The target is a stress-response A/B barrel domain-containing protein from Rhodotorula.

Target sequence: MAPITHVLSFKFKESTSDAEKHLLASSMMALQDQCLLPDSNTKYLTVTGGKNNSPETFHKGFDCTFVVQFDEKDRQYYLDTDPAHQKFKELVGPHVDDIFVFDFTPGVF

Starting antibody Fv, numbered sequentially along each chain: VH: QVQLVQSGAEVKKPGSSVKVSCKASGYNILDHIINWVRQAPGQGLEWIGQIIPAEDIKNYNAKFQGRVTITVDKSTTTAYMELSSLRSEDTAVYFCAGLGFTRDGGIAEYWGQGTTVTVSS VL: DIQMTQSPSSLSASVGDRVTITCKASQDIYNSLAWYQQKPGKAPKFLIYYEKFKAWGVPDRFSGSGSGTDFTLTISSLQPEDFATYFCQQNYKDTITFGQGTKLEIK

Modelled complex:
């Protein structure tokens, strides 16, 4: 029951259209409903996210950020196996220049 | 199941304007990418422009720059396309299309039935 | 402007045939290509997006392939309901253009 917070940020290619950015962000948000555990066919993660709107300049050029939460026991399945996540990676890959990923256990420093 | 319903056929004189409406039943069109496309008799498909209501973004085909306005009324969840300074070559069927996600993770695009606009003197 | 050129302009085939339609872009559009089916008097129907992903409810006999400038729509075993005009569509950057269409007719 150890929760993991998985943080993901994208820097879209200059060539990525406004429609593509919207579609890809929507696809990431939809993983909350599409990612299912193989044995129980039940949802196991939450997704929230958004486009950068900070007035500060420390965003390092990243355009949007997503926060995913799941139990630690489910992390390897999400990363390596979940067919919805694998399809999303295939879809987004051609449209991004850079990705930031950071995982943590809440309250552990 | 999901349908976009467009306003009825119009007959217009050269130099006038036409405003075509597009409304979804059964889902929130404001979550979609909305494109307007026309098809002249016996011809292929021509993109006019798009609106992404969630992002407040509009993109137009340069061919129509200055003559077309695409809008959404959020209170009625209705999209509009207005084309001004009509010419005979604007005679076509005008379609709206909404692109978005289905509940099962698929991508779907729903089209209106089309609105015939005839421009004649 | 990105031009999309389809080949052939028309094609005759029989039920059960394997059919291939091609689309060429005037510049690299990466995978920003979709395919549409249109029957006379009807709105277009969305088939394929990002060159190979099937839209919801599209039969398995439809597949897309290619990248860059050269793209292919394949119907593996033609059915009576597949006789229609097919369009490719690019959505690279903030523009959309369609190919001129390929009319698929019953032989």
């Amino acid at each position: 029951m150890a929760p993991i917070t998985h943080v993901l940020s994208f820097k879209f290619k200059e060539s990525t259209s406004d429609a593509e950015k919207h579609l890809l962000a929507s696809s990431m948000m939809a993983l909350q409903d599409q990612c299912l555990l193989p044995d129980s066919n039940t949802k196991y993660l939450t997704v929230t996210g958004g486009k950068n709107n900070s007035p500060e300049t420390f965003h390092k050029g990243f355009d949007c950020t997503f926060v995913v939460q799941f139990d630690e026991k489910d992390r390897q399945y999400y990363l390596d196996t979940d067919p919805a996540h694998q399809k999303f990676k295939e879809l987004v890959g051609p449209h991004v220049d850079d990705i930031f990923v950071f995982d943590f256990t809440p309250g552990v420093f | 199941q999901v349908q976009l319903v467009q306003s009825g056929a119009e007959v217009k004189k050269p130099g006038s304007s036409v405003k075509v409406s597009c409304k979804a039943s059964g889902y929130n069109i404001l979550d979609h990418i909305i494109n307007w496309v026309r098809q002249a008799p016996g011809q292929g498909l021509e993109w006019i422009g798009q609106i992404i209501p969630a992002e407040d973004i509009k993109n137009y085909n340069a061919k129509f720059q200055g003559r077309v306005t695409i809008t959404v009324d959020k209170s009625t969840t209705t999209a509009y396309m207005e084309l001004s300074s009509l010419r005979s070559e604007d005679t076509a069927v005008y379609f709206c299309a909404g692109l978005g996600f289905t509940r099962d993770g698929g991508i779907a695009e729903y089209w209106g039935q089309g609105t015939t606009v005839t421009v004649s003197s | 402007d990105i031009q999309m050129t389809q080949s052939p302009s028309s094609l005759s085939a029989s039920v059960g045939d394997r059919v291939t339609i091609t689309c060429k872009a005037s510049q690299d559009i990466y995978n920003s290509l979709a395919w549409y089916q249109q029957k006379p008097g009807k709105a277009p129907k969305f088939l394929i997006y990002y060159e190979k992903f099937k839209a919801w409810g599209v039969p398995d006999r439809f597949s897309g392939s290619g990248s860059g400038t050269d793209f292919t729509l394949t119907i593996s075993s033609l059915q009576p309901e597949d006789f229609a005009t097919y369009f490719c569509q690019q959505n690279y950057k903030d523009t959309i253009t369609f190919g001129q269409g390929t009319k698929l007719e019953i032989k």

All structures and binding outcomes described here are computed predictions, not measurements.

The first variant mutates heavy isoleucine 33 to valine, with no predicted change in binding. The shorter side chain in CDR-H1 still rests against target Ala19 and His22, although heavy Glu55 loses its hydrogen bond to that histidine. Isoleucine stays.

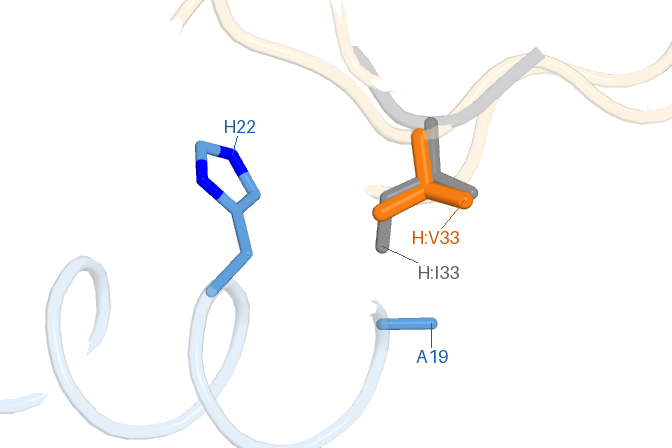
Heavy isoleucine 33 to valine near target Ala19 and His22, with the old side chain gray, the new one orange and target residues blue. In every panel, a dashed line is a polar contact in that particular model; the text counts only contacts that most of the models share.

Heavy phenylalanine 101 to valine is expected to help. The ring in CDR-H3 lies across target Ser26, Ser27 and Ala30, whereas valine reaches only Ser26. However, heavy Leu99 now meets target Leu23, and the backbone of heavy Arg103 hydrogen-bonds to target Gln34, so the smaller residue may let the loop settle better. This becomes the best design so far.

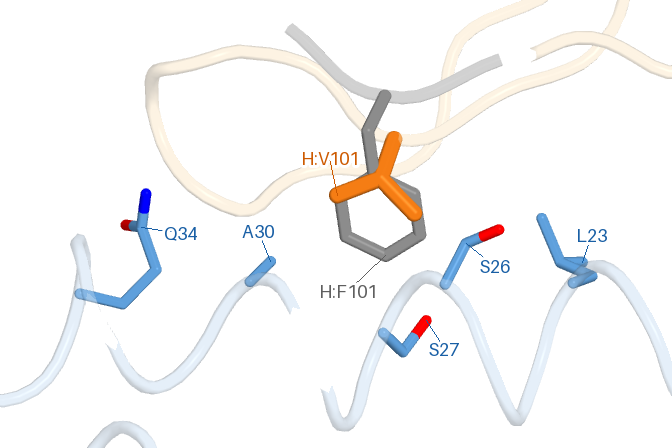
Heavy phenylalanine 101 to valine, with target Leu23, Ser26, Ser27, Ala30 and Gln34.

Combining heavy aspartate 31 to glycine, heavy threonine 102 to tryptophan and light tyrosine 92 to glutamate gives a large predicted loss. Beforehand, the heavy Asp31 backbone bonds to target His22, light Tyr92 touches target Ser15, and heavy Thr102 has no consistent contact. The variant cannot be placed reliably on the target, so no single mutation can be blamed, and all are dropped.

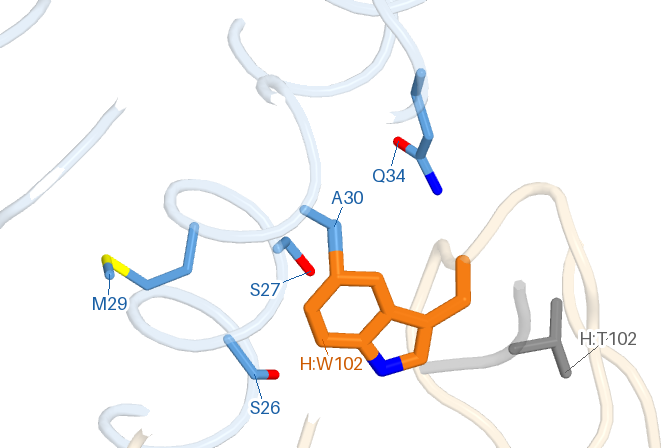
Heavy threonine 102 to tryptophan, with target Ser26, Ser27, Met29, Ala30 and Gln34.

A variant with heavy leucine 99 to phenylalanine, light asparagine 91 to phenylalanine and light aspartate 94 to threonine is expected to be a weaker binder. Heavy Phe99 keeps the contact with target Leu23, and light Phe91 leans on target Glu20. But light Thr94 gives up the aspartate's hold on target Ser17 and the Asp18 backbone, and light Lys93 lets go of target Ser15. This loosening of CDR-L3 may be the cost, and the set is discarded.

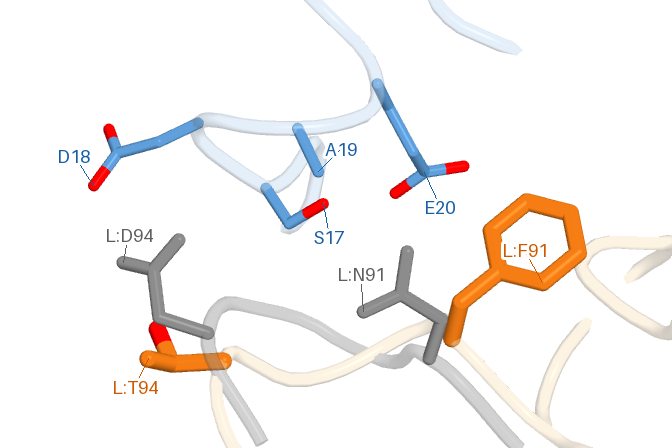
Light asparagine 91 to phenylalanine and aspartate 94 to threonine, with target Ser17, Asp18, Ala19 and Glu20.

Heavy alanine 54 to glutamine is expected neither to help nor to hurt. Glutamine lies against target His22, which alanine only grazes, but the extra contact brings no evident benefit and is not kept.

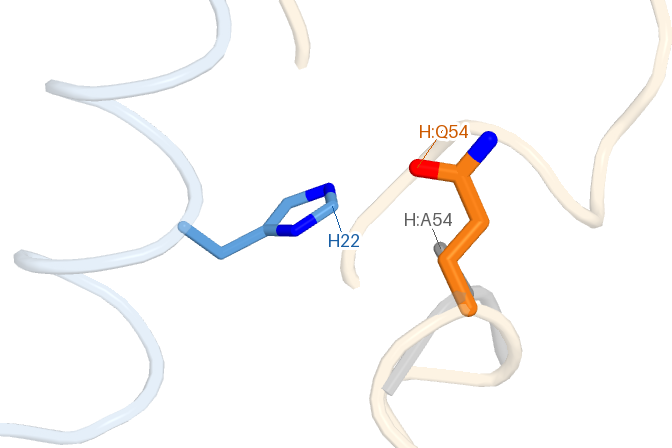
Heavy alanine 54 to glutamine beside target His22.

Light tyrosine 92 to glutamine is predicted to improve binding. Glutamine keeps the ring's contact with target Ser15 and adds hydrogen bonds to Ser15 and Glu20. A flexible amide that both donates and accepts such bonds probably suits this polar patch better. Elsewhere, light Tyr30 reaches target Lys13 and light Tyr49 bonds to target Lys87, while light Tyr50 leaves target Glu20. This is now the best design so far.

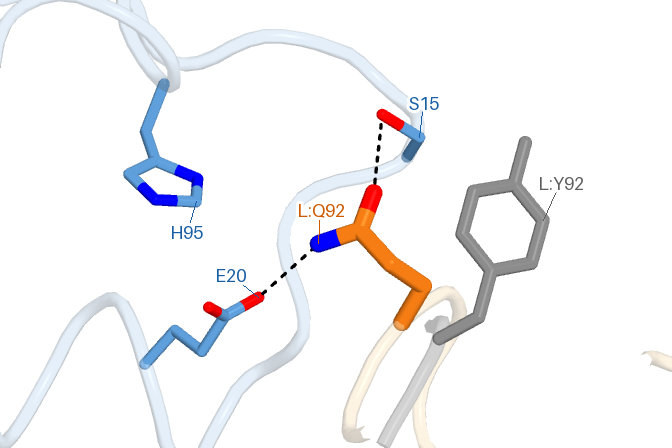
Light tyrosine 92 to glutamine, with target Ser15, Glu20 and His95.

With heavy leucine 99 to isoleucine, predicted binding is essentially unchanged. Either isomer covers target Leu23. Around it, heavy Ile33 gains contact with that leucine while heavy Ile107 and light Tyr50 lose it, apparently an even trade. The mutation is not adopted here.

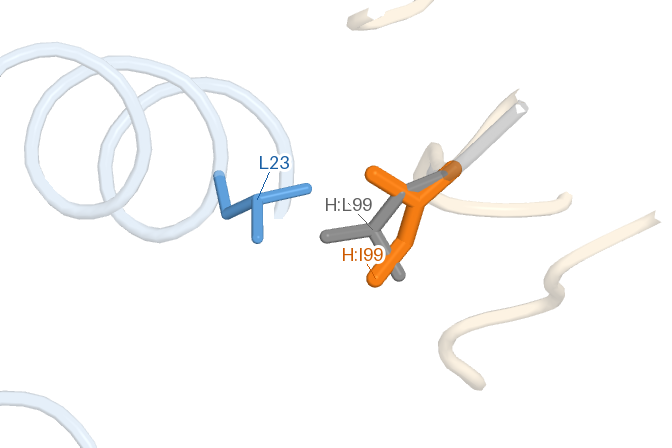
Heavy leucine 99 to isoleucine beside target Leu23.

Three heavy mutations together, aspartate 31 to leucine, isoleucine 57 to threonine and isoleucine 107 to valine, are expected to hurt. Heavy Thr57 and Val107 keep their contacts with target Asp18 and Leu23, respectively. Heavy position 31, however, loses its backbone hydrogen bond to target His22, and the salt bridge from heavy Glu55 to target Lys51 disappears. Those polar losses may explain the result, and none of the mutations is retained.

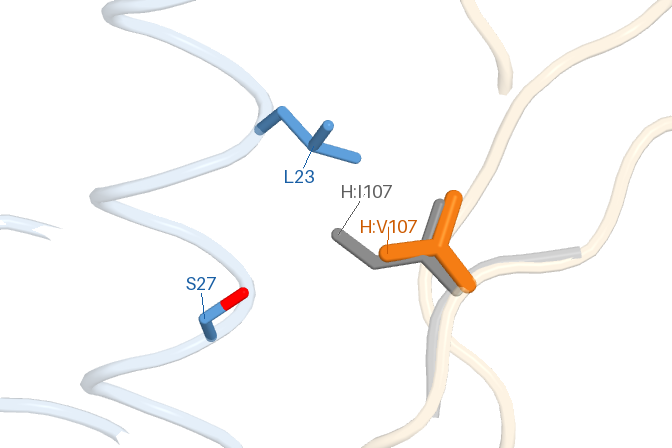
Heavy isoleucine 107 to valine, with target Leu23 and Ser27.

Heavy glycine 100 to leucine yields neither a predicted gain nor a loss. Despite its bulk, leucine only skims target Leu23, as glycine does, and small shifts elsewhere seem to add up to little. Glycine stays.

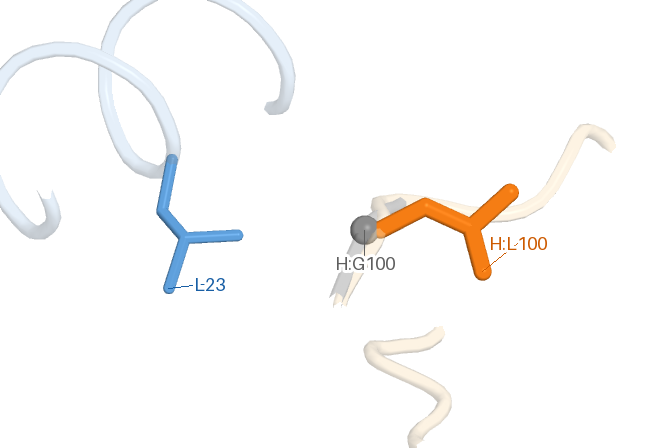
Heavy glycine 100 to leucine near target Leu23.

Heavy isoleucine 33 to leucine is predicted to impair binding. Leucine keeps target Ala19 but exchanges His22 for Leu23, while heavy Ile52 loses target Ala19 and heavy Glu55 no longer rests against target His22. Since valine is tolerated, branching close to the backbone may matter more than size. The mutation is rejected.

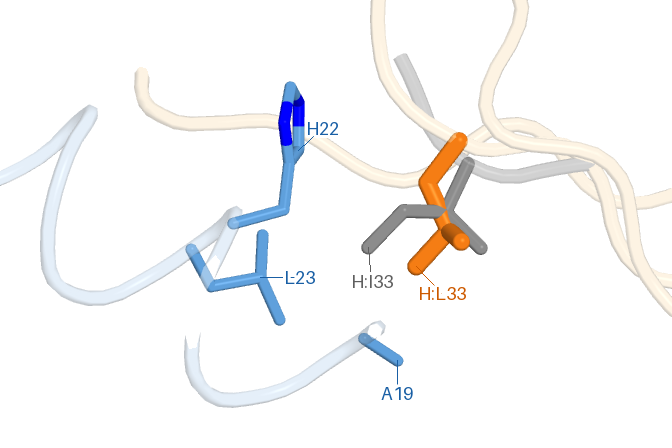
Heavy isoleucine 33 to leucine, with target Ala19, His22 and Leu23.

Heavy leucine 99 to isoleucine, heavy aspartate 104 to serine and light aspartate 94 to asparagine together give a predicted gain. Light Asp94 places a negative charge near target Asp18. Asparagine removes that repulsion, keeps the bond to the Asp18 backbone, and adds hydrogen bonds to its side chain and to target Ser17. Heavy Ile99 still covers target Leu23 and was neutral alone, and heavy position 104 only brushes target Gln34 either way. The asparagine is thus the likeliest contributor, though it is not tested separately. All three enter the best design so far.

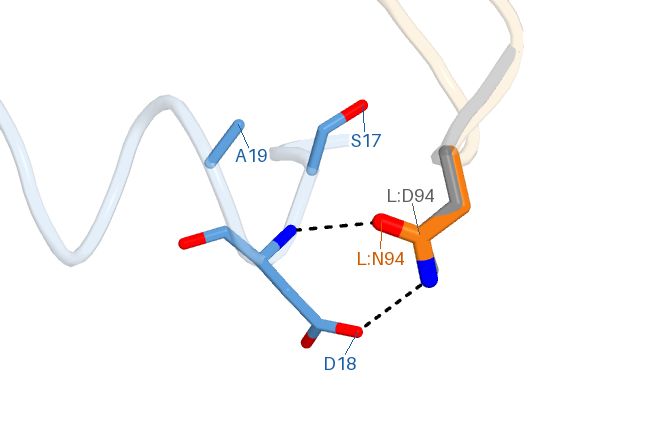
Light aspartate 94 to asparagine, with target Ser17, Asp18 and Ala19.

Heavy isoleucine 33 to glycine, heavy glycine 105 to valine and light phenylalanine 53 to tyrosine are expected to hurt badly. No trustworthy binding mode emerges. Glycine removes the side chain spanning target Ala19, His22 and Leu23, a plausible cause. Yet the variant also alters the light ring lying against target Lys87, Glu90 and Leu91, and a heavy glycine near target Gln34, so the blame is uncertain. Nothing carries forward.

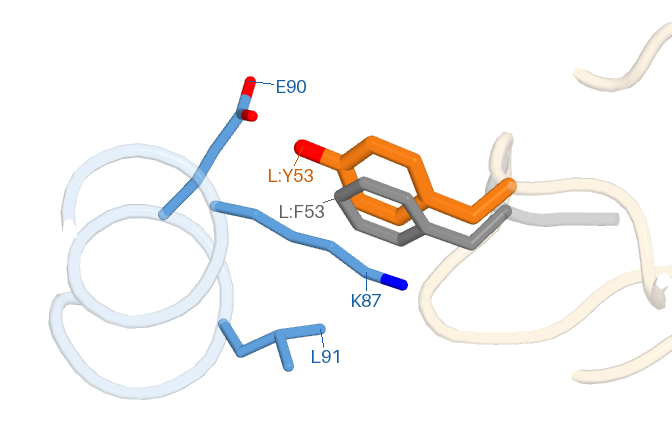
Light phenylalanine 53 to tyrosine, with the variant overlaid on the earlier design's pose beside target Lys87, Glu90 and Leu91.

The variant with heavy leucine 30 to asparagine, light asparagine 91 to serine and light glutamine 92 to tyrosine shows a predicted loss. Light Ser91 keeps its backbone bond to target Ser17 but lacks the asparagine's side-chain bond. Light Tyr92 bonds to target Ser15 but not Glu20, which fits the earlier preference for glutamine. Heavy Asn30 gains only a glancing contact with target His22. The shares cannot be separated, and the set is dropped.

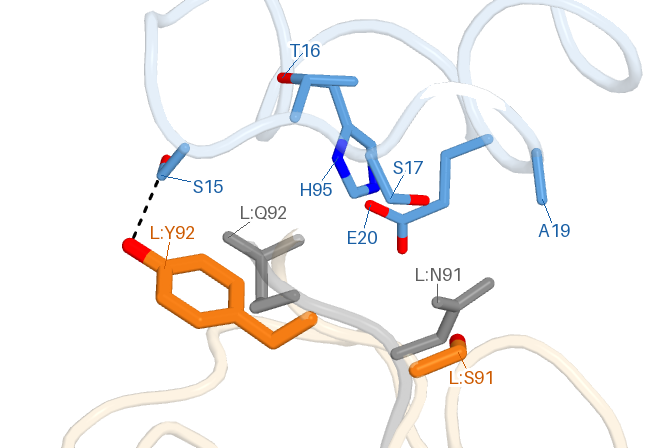
Light glutamine 92 to tyrosine and asparagine 91 to serine, with target Ser15, Thr16, Ser17, Ala19, Glu20 and His95.

Heavy isoleucine 33 to leucine, now on the updated design, is again expected to give a weaker binder. Isoleucine already reaches target Leu23 here, so leucine gains nothing while giving up His22, and heavy Ile52 once more loses target Ala19. Isoleucine is kept.

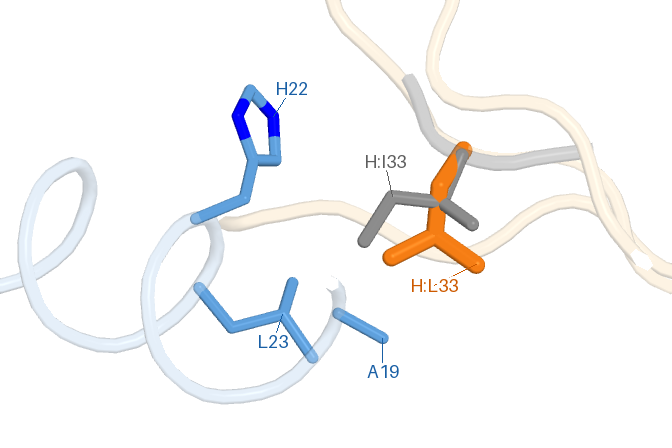
Heavy isoleucine 33 to leucine in the updated design, with target Ala19, His22 and Leu23.

Heavy isoleucine 33 to glycine, heavy glutamine 50 to methionine and light asparagine 91 to arginine are predicted to impair binding severely. All three original residues sit along the target stretch from Ser17 to Leu23, and no replacement holds a lasting contact. Hydrogen bonds from heavy Asn59 to target Asp18 and from light Ser32 to target Glu20 also vanish. The grip on this helix seems to fail broadly, and the variant is set aside.

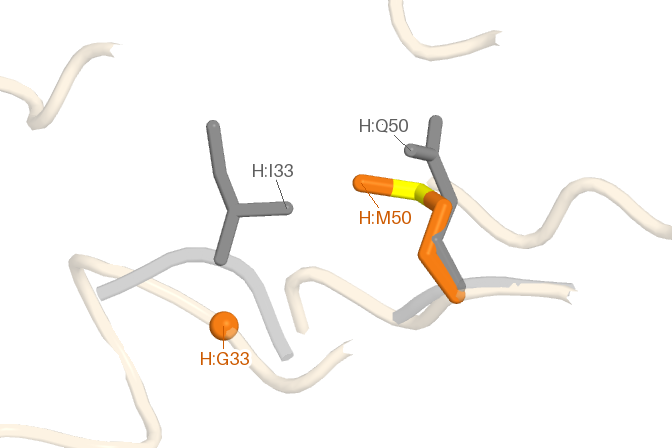
Heavy isoleucine 33 to glycine and glutamine 50 to methionine, with the old binder overlaid on the new pose and no target residue close enough to draw.

Heavy isoleucine 33 to phenylalanine brings a large predicted loss. The antibody adopts a different pose, in which the ring has no stable contact with the target. It is probably too bulky for the space beside target Ala19, His22 and Leu23, and it is not kept.

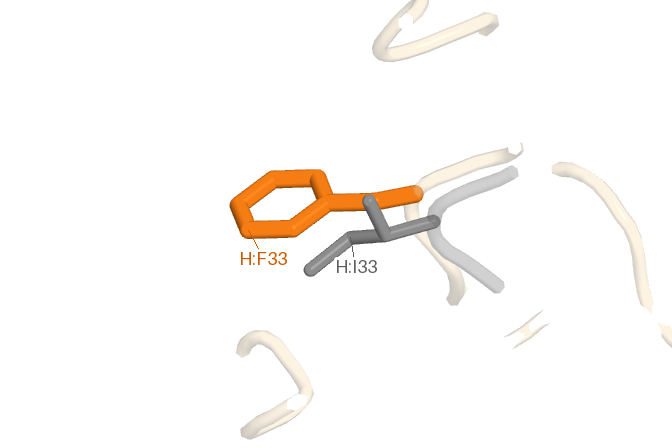
Heavy isoleucine 33 to phenylalanine, with the old binder overlaid on the new pose and no target residue near enough to show.

The best design overall carries heavy leucine 99 to isoleucine, phenylalanine 101 to valine and aspartate 104 to serine, plus light tyrosine 92 to glutamine and aspartate 94 to asparagine. It is expected to be a much stronger binder than the start, and its interface is modelled with confidence.

Final sequence: VH: QVQLVQSGAEVKKPGSSVKVSCKASGYNILDHIINWVRQAPGQGLEWIGQIIPAEDIKNYNAKFQGRVTITVDKSTTTAYMELSSLRSEDTAVYFCAGIGVTRSGGIAEYWGQGTTVTVSS VL: DIQMTQSPSSLSASVGDRVTITCKASQDIYNSLAWYQQKPGKAPKFLIYYEKFKAWGVPDRFSGSGSGTDFTLTISSLQPEDFATYFCQQNQKNTITFGQGTKLEIK

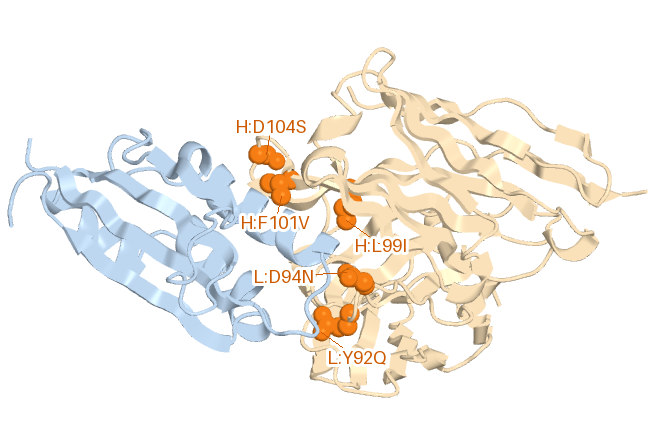
The final complex, with the target pale blue, the binder pale orange and side chains that differ from the start as orange spheres.

The predictions favor compact aliphatic side chains against the target helix bearing Ala19, His22 and Leu23. That means isoleucine or valine at heavy 33, leucine or isoleucine at heavy 99, and valine over phenylalanine at heavy 101, near target Ser26. For the polar stretch from target Ser15 to Glu20, they favor neutral amides in CDR-L3: glutamine at light 92 and, on less direct evidence, asparagine at light 91 and 94.

The modelled interface also rests on heavy Ile52, Ile57 and Asn59 around target Asp18, light Tyr50 and Phe53 against target Leu91, and salt bridges from heavy Glu55 to target Lys51 and from light Lys52 to target Glu90. None of these is tested alone.

The predictions argue against leucine, phenylalanine and probably glycine at heavy 33, and tentatively against a negative charge beside target Asp18. Added bulk at heavy 54 or 100 offers no predicted benefit.